The target is a plasmid stabilization protein from the Terrabacteria group.

Target sequence: MTVRLSTRGERDLRRLDPQVRRRIVAGLQALDSAAANLDIKPIKGSPPWFRLRVGEHRVLYRTIQNGFLVERIVSRQDLEKGVRTLE

Starting nanobody, numbered sequentially like the target: EVQLVESGGGLVQAGESLRLSCAASGSVDLSYAVGWYRQPPGKQREGVAAIIFNVEIEYAESVKGRFAISKANAKNTVYLQMNSLRPEDTAVYYCKVKQGNTDYWGQGTQVTVSS

Modelled complex:
């Protein structure tokens, strides 16, 4: 399994404060390794999307063949807005 | 299948520079994590530099400011620019690509820095 970021996902990651970015990177690597205790929920009304919680941020991703595609990384406050950008 | 081939090693004097290259073949994706490790004589392999998710760049403290990692996606190649080399940088340098839970390693290239 692998984790890939879309162009938007990479842009979101690059804009984060460095300390937050390191935490998100660790969360993405944990997602790839199927680590225990990940806070994941499906996004209601938006299959096939899921959100992974990392502190005050949410990683919006979907399953793909042999992995996961991260489309957005948004703050908790911007979750609804971020979900509206998914297709 | 993935194949990684390092090149650019050699014998240099302290203070000189070298540029290492790692050419990746096969259906490899460099976007998860790609980097350089080294194994000094008689010591364990240690991390040197990495690019993670195309965004996060990490360096070992001992090489910060002297080494620079980069990649050229069109050439499927990773580079390590090594400036101000010191005798303690002497090691076999390995390219590593992480693709999900799978690690791919090159055969290594020898770097020897004489005083």
């Amino acid at each position: 399994m692998t984790v890939r970021l879309s162009t938007r996902g990479e842009r979101d990651l690059r804009r984060l404060d460095p300390q937050v970015r390191r935490r998100i990177v660790a969360g993405l690597q944990a997602l790839d390794s199927a680590a225990a205790n990940l806070d994941i929920k499906p996004i209601k009304g938006s299959p096939p999307w899921f959100r992974l919680r990392v502190g005050e941020h949410r990683v919006l991703y979907r399953t793909i063949q042999n992995g996961f595609l991260v489309e957005r990384i948004v703050s908790r406050q911007d979750l609804e807005k971020g979900v509206r950008t998914l297709e | 299948e993935v194949q990684l081939v390092e090149s650019g090693g050699g014998l240099v004097q302290a203070g000189e520079s070298l540029r290492l290259s790692c050419a990746a073949s096969g259906s490899v994706d460099l976007s998860y994590a790609v980097g350089w490790y080294r194994q000094p004589p008689g010591k364990q392999r240690e991390g040197v530099a990495a690019i993670i998710f195309n965004v996060e760049i990490e360096y070992a403290e001992s090489v910060k400011g002297r080494f620079a990692i980069s990649k050229a996606n069109a050439k499927n190649t990773v580079y390590l620019q090594m400036n101000s080399l010191r005798p303690e940088d002497t090691a076999v340098y390995y390219c590593k690509v992480k693709q999900g839970n799978t690690d791919y390693w090159g055969q290594g290239t020898q770097v020897t820095v004489s005083s």

Every structure and outcome here reflects how a prediction model sees the interface, and none is a laboratory measurement.

The first variant makes two mutations in the binder's CDR2, F53L and E56D. F53 lies against the target's V3, L5, V25, L28 and Q29, while E56 forms a salt bridge with target R21. Predicted affinity decreases sharply, so the starting design remains the current lead. Leucine keeps the hydrophobic contacts but loses Q29, and aspartate pairs with both R21 and R22. Extra salt bridges evidently do not ensure a gain, though either mutation could cause the loss.

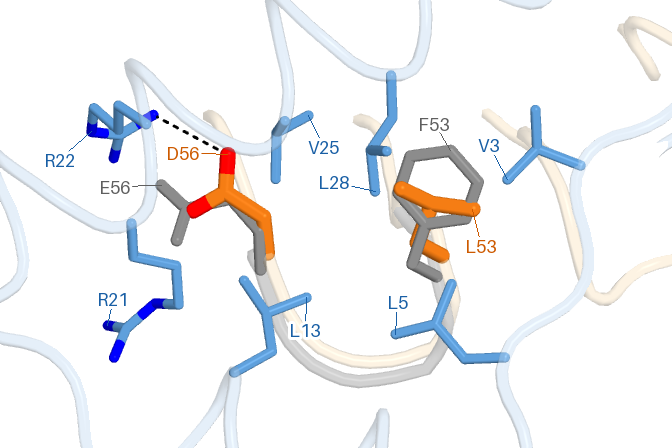
F53L and E56D near target V3, L5, R21, R22, V25 and L28, with old side chains gray, new ones orange and target residues blue. In every panel, a dashed line is a polar contact in that particular model; the text follows the consensus of the predictions, so the two can differ.

Next come Y32G in CDR1 and G100S in CDR3. Binder Y32 touches target V3, Q29 and D32, hydrogen bonding to the last, and the G100 backbone bonds to target T2. The variant ranks about level with the current lead and is not kept. Glycine makes no lasting contact, whereas serine hydrogen bonds to target M1 and T2 and, through its backbone, D32. These bonds may offset the missing tyrosine.

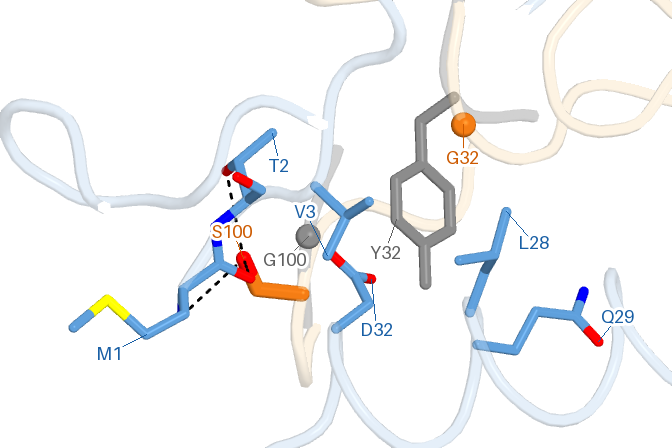
Y32G and G100S with target M1, T2, V3, Q29 and D32.

E56G, on its own, removes the binder carboxylate that pairs with target R21. The variant is predicted to bind far worse, and the model cannot place it on the target with confidence. The salt bridge probably helps anchor CDR2, although glycine may also loosen the loop.

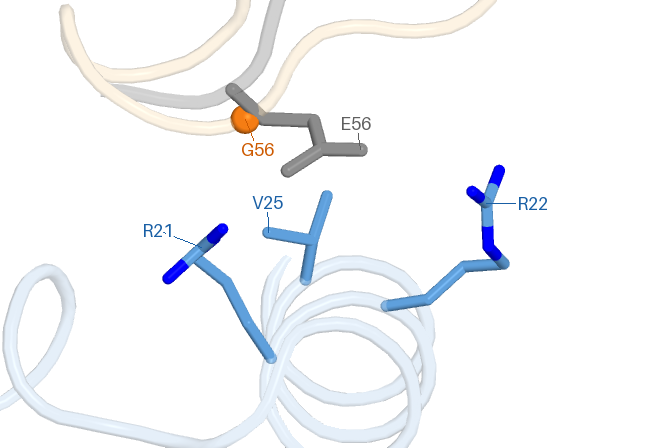
E56G beside target R21, R22 and V25.

Y32W enlarges the binder ring that meets target V3, Q29 and D32. This mutation is predicted to diminish binding. Tryptophan still touches Q29 and hydrogen bonds to D32, but loses V3, suggesting that the larger ring fits less well.

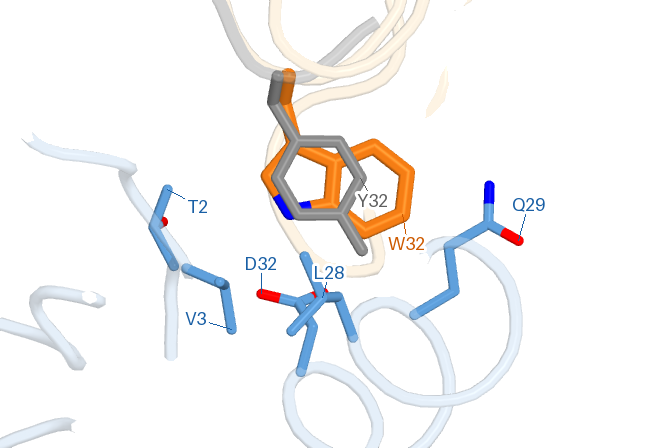
Y32W with target V3, Q29 and D32.

At the same position, Y32F removes just the hydroxyl from the tyrosine that bonds to target D32. It comes out behind in the prediction. Phenylalanine rests against Q29 and D32, with neither the hydrogen bond nor the V3 contact. Tyrosine's particular combination of shape and hydrogen bonding seems to suit this site better than either alternative ring.

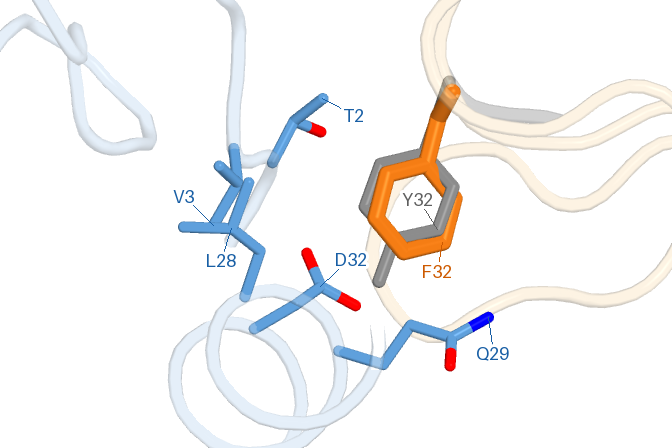
Y32F near target V3, Q29 and D32.

The next variant combines N54D in CDR2 with N101R in CDR3. Binder N54 hydrogen bonds to target E10, and N101 only grazes target M1, D32 and S33. The pair ranks worse. Arginine gains hydrogen bonds to the backbone of D32 and S33, but aspartate puts a negative charge next to E10. Repulsion is a plausible cause, though neither mutation is tested alone.

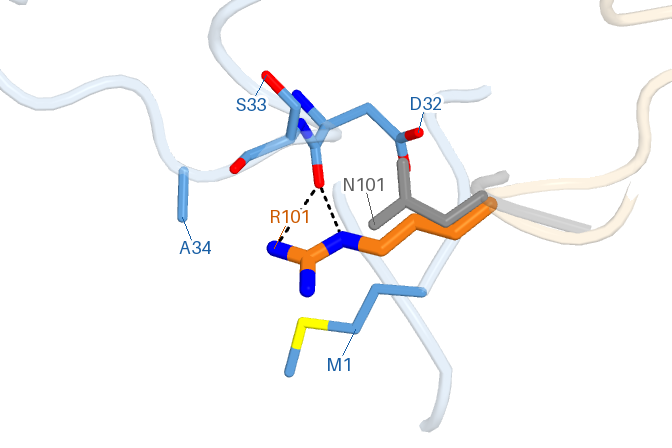
N101R with target M1, D32, S33 and A34.

N54G strips away the binder amide that sits against target E10 and bonds to it. Predicted affinity decreases steeply. Glycine holds no stable contact with the target, which suggests that a neutral hydrogen bond donor facing E10 is valuable.

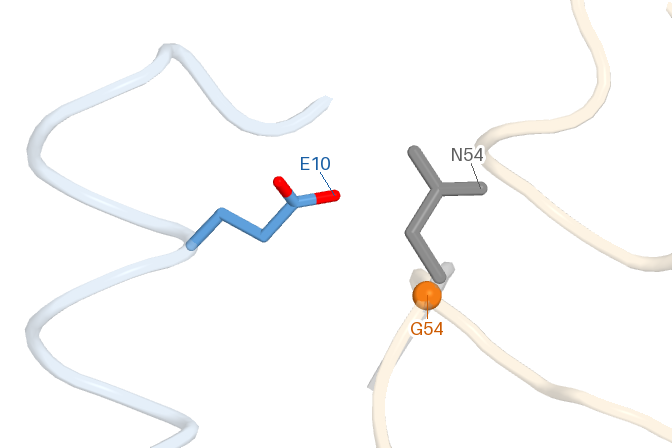
N54G opposite target E10.

F53L returns, now with N101W. Binder F53 covers the hydrophobic patch around target L5 and L28, while N101 has only a faint hold near target S33. The variant is predicted to bind worse. Tryptophan settles against S33, and leucine again loses Q29. Both F53L variants fall behind, hinting that leucine is too small, although each carries another mutation.

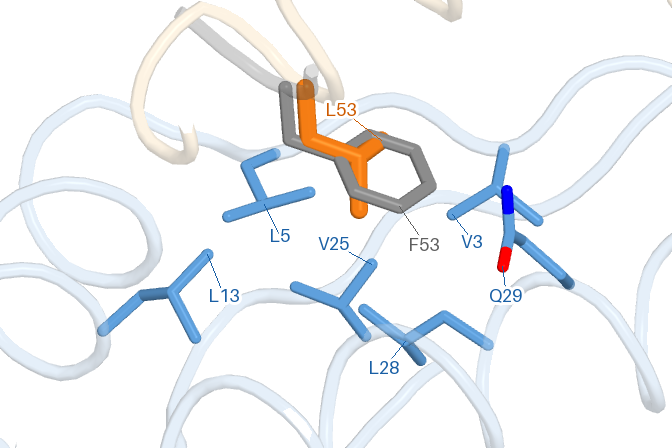
F53L among target V3, L5, V25, L28 and Q29.

G100L adds a hydrophobic side chain where the binder's backbone bonds to target T2. Predicted binding is essentially unchanged, and the starting design stays the current lead. Leucine leans on T2 in place of the hydrogen bond, perhaps an even trade.

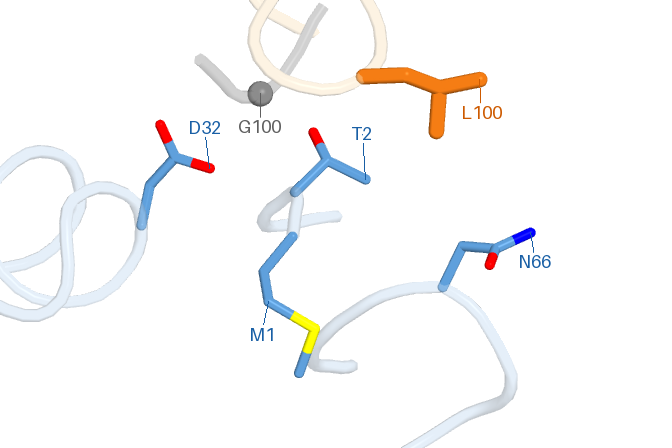
G100L near target M1, T2 and D32.

D29V in CDR1 is then paired with E56T. Binder D29 only brushes target R4 in the current lead, while E56 pairs with target R21. The variant falls far behind in the prediction, with no reliable placement on the target. Given the E56G result, losing the charge at 56 may be explanation enough, leaving the effect of D29V unknown.

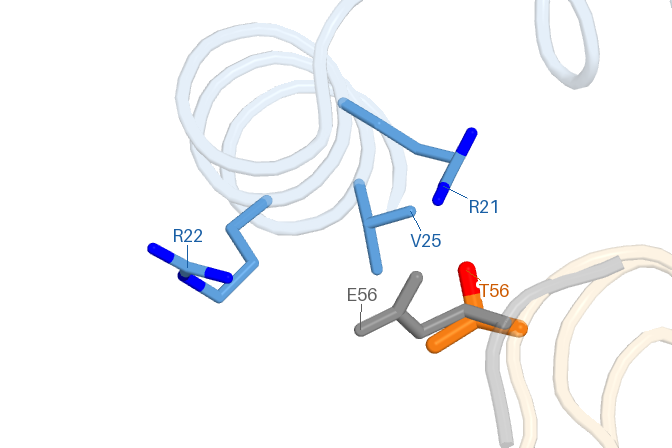
E56T beside target R21, R22 and V25.

V55D introduces a charge in CDR2, where the binder's valine nestles against target E10, L13 and R14. It is predicted to diminish binding greatly, and no dependable binding geometry emerges. Despite the nearby arginine, a carboxylate would probably be poorly accommodated between hydrophobic L13 and acidic E10.

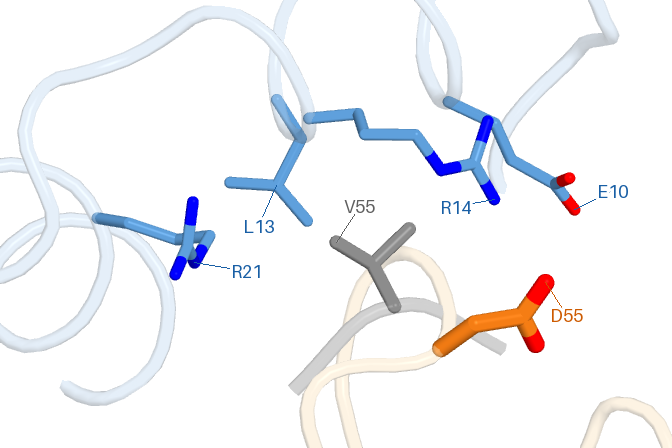
V55D, laid onto the earlier design's pose, with target E10, L13, R14 and R21.

I52F in CDR2 arrives together with N101K. Binder I52 makes only glancing contact with target V25 and Q29, as N101 does with M1, D32 and S33. Predicted affinity increases, and this variant becomes the current lead. Phenylalanine now rests on V25, while lysine hardly reaches M1. The ring plausibly extends the hydrophobic contact beside F53, but the two mutations cannot be credited separately. Binder D29 also forms a salt bridge with target R4, though that bridge appears in several losing variants too.

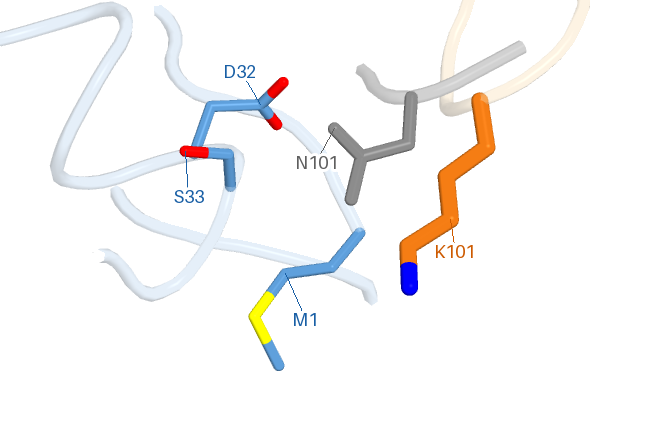
N101K with target M1, D32 and S33.

On this new background, F53S puts a small polar group in place of the binder ring that covers target V3, L5, V25, L28 and Q29. The variant ranks far worse. Its position on the target is uncertain, probably because serine cannot bury so broad a hydrophobic surface.

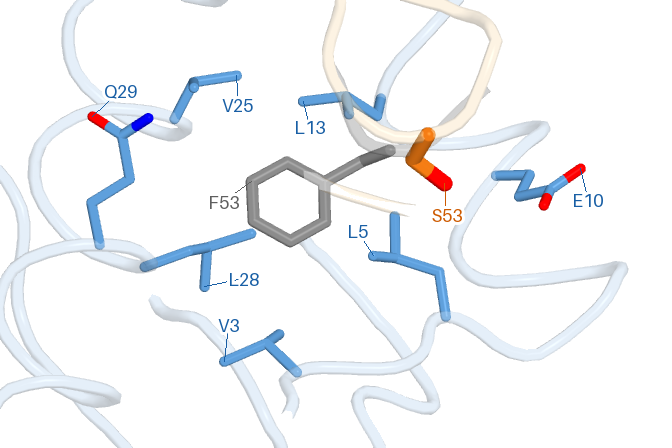
F53S facing target V3, L5, V25, L28 and Q29.

N54I and E58Y both alter CDR2. Binder N54 bonds to target E10, and E58 lies at the edge of contact with target R22. Together they are predicted to bind much worse, and the model settles on no convincing complex. Isoleucine cannot donate a side-chain hydrogen bond to E10, which fits the earlier losses at 54, but E58Y may contribute.

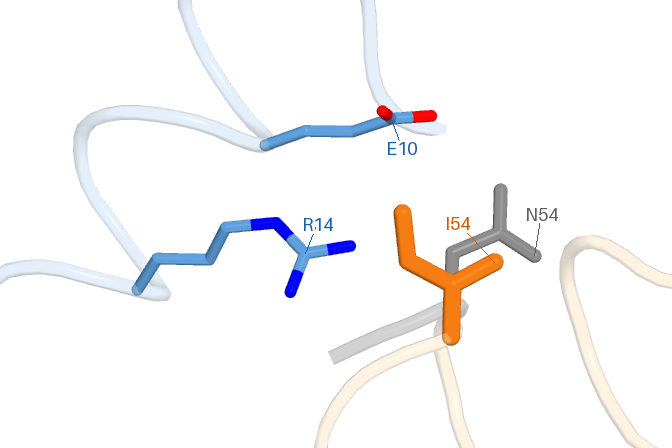
N54I near target E10 and R14.

F53G removes the binder's side chain altogether from the patch around target L5, V25 and L28. Predicted affinity decreases heavily, again without a trustworthy pose. With the serine result, this argues that bulk at 53 is central to the interface.

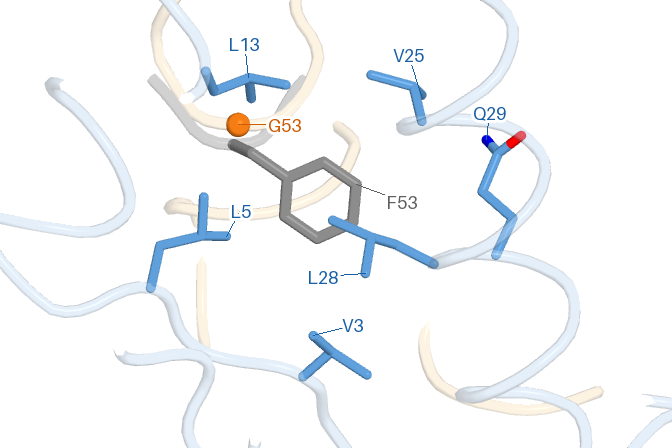
F53G with target V3, L5, V25, L28 and Q29.

Y32F is now combined with F53M. In the current lead, binder Y32 touches target V3 and bonds to D32, while F53 spans the hydrophobic patch. The pair comes out far behind in the prediction. F32 touches V3, L28, Q29 and D32 but lacks the hydrogen bond, and methionine reaches L13 while giving up V3 and Q29. Y32F was unfavorable alone, and a flexible chain may add to the loss by filling the patch less well than a ring.

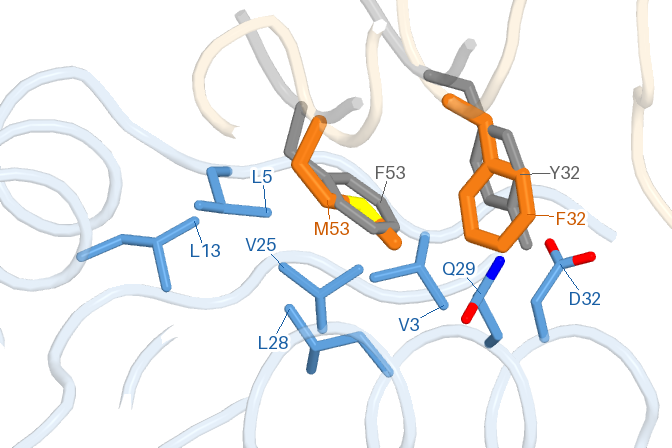
Y32F and F53M among target V3, L5, L13, V25, L28, Q29 and D32.

G100N adds an amide to CDR3, where the current lead's glycine scarcely meets target M1 and T2. The mutation is predicted to boost binding, and the variant becomes the current lead. Asparagine itself is hardly in contact, so its own interactions do not explain the gain. Neighboring binder K101, however, now lies against target D32 and hydrogen bonds to its backbone, so the mutation may act by repositioning the loop.

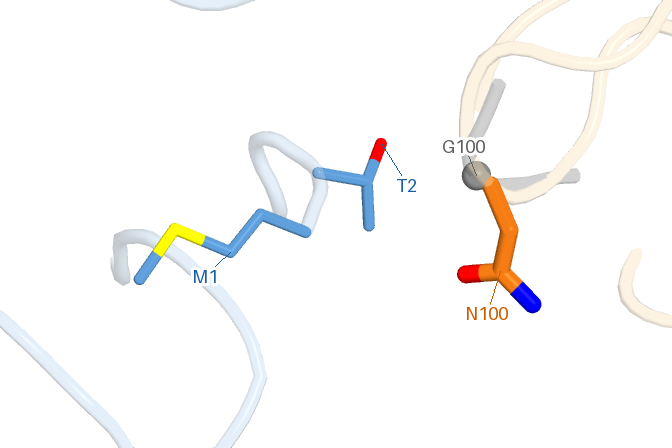
G100N beside target M1 and T2.

Y32D places a carboxylate where the binder's tyrosine contacts and hydrogen bonds to target D32. The variant ranks far worse and is dropped. The two aspartates sit close together and probably repel, and a new salt bridge from binder K98 to target D32 does not appear to compensate.

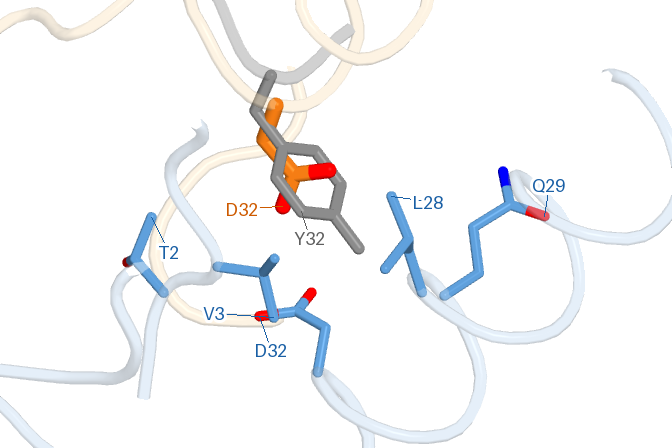
Y32D with target V3, Q29 and D32.

The best design overall carries I52F, G100N and N101K. It is predicted to bind better than the starting nanobody, with a confidently modelled interface.

Final sequence: EVQLVESGGGLVQAGESLRLSCAASGSVDLSYAVGWYRQPPGKQREGVAAIFFNVEIEYAESVKGRFAISKANAKNTVYLQMNSLRPEDTAVYYCKVKQNKTDYWGQGTQVTVSS

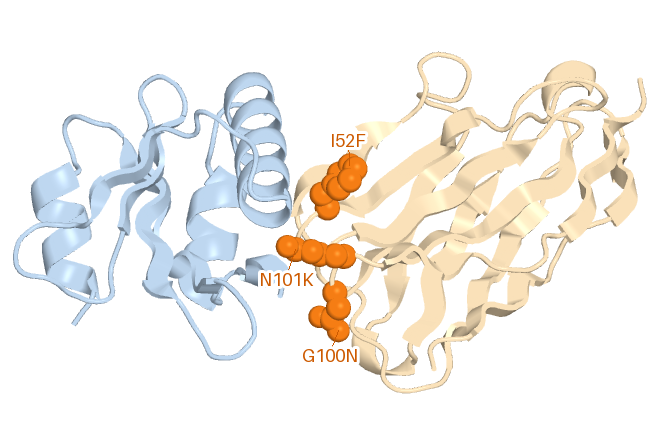
The final complex, with the target pale blue, the binder pale orange and side chains that differ from the start shown as orange spheres.

For this target, the predictions favor an interface built on CDR2. Binder position 53 is best served by phenylalanine over target V3, L5, V25, L28 and Q29, and the best design places a second ring, F52, against V25. Position 54 favors a neutral hydrogen bond donor for target E10, position 55 a hydrophobic side chain near L13, and position 56 a glutamate for R21. Binder E58 adds a salt bridge to target R22 in the final model, though its value is not tested alone.

Outside CDR2, the predictions favor tyrosine at binder position 32, bonding to target D32, although glycine is tolerated there when S100 accompanies it. Position 100 is permissive, with asparagine favored alongside K101. The changes to avoid are shrinking the side chain at 53, removing the amide at 54 or the charge at 56, and placing acidic residues at 32, 54 or 55, close to the target's own carboxylates.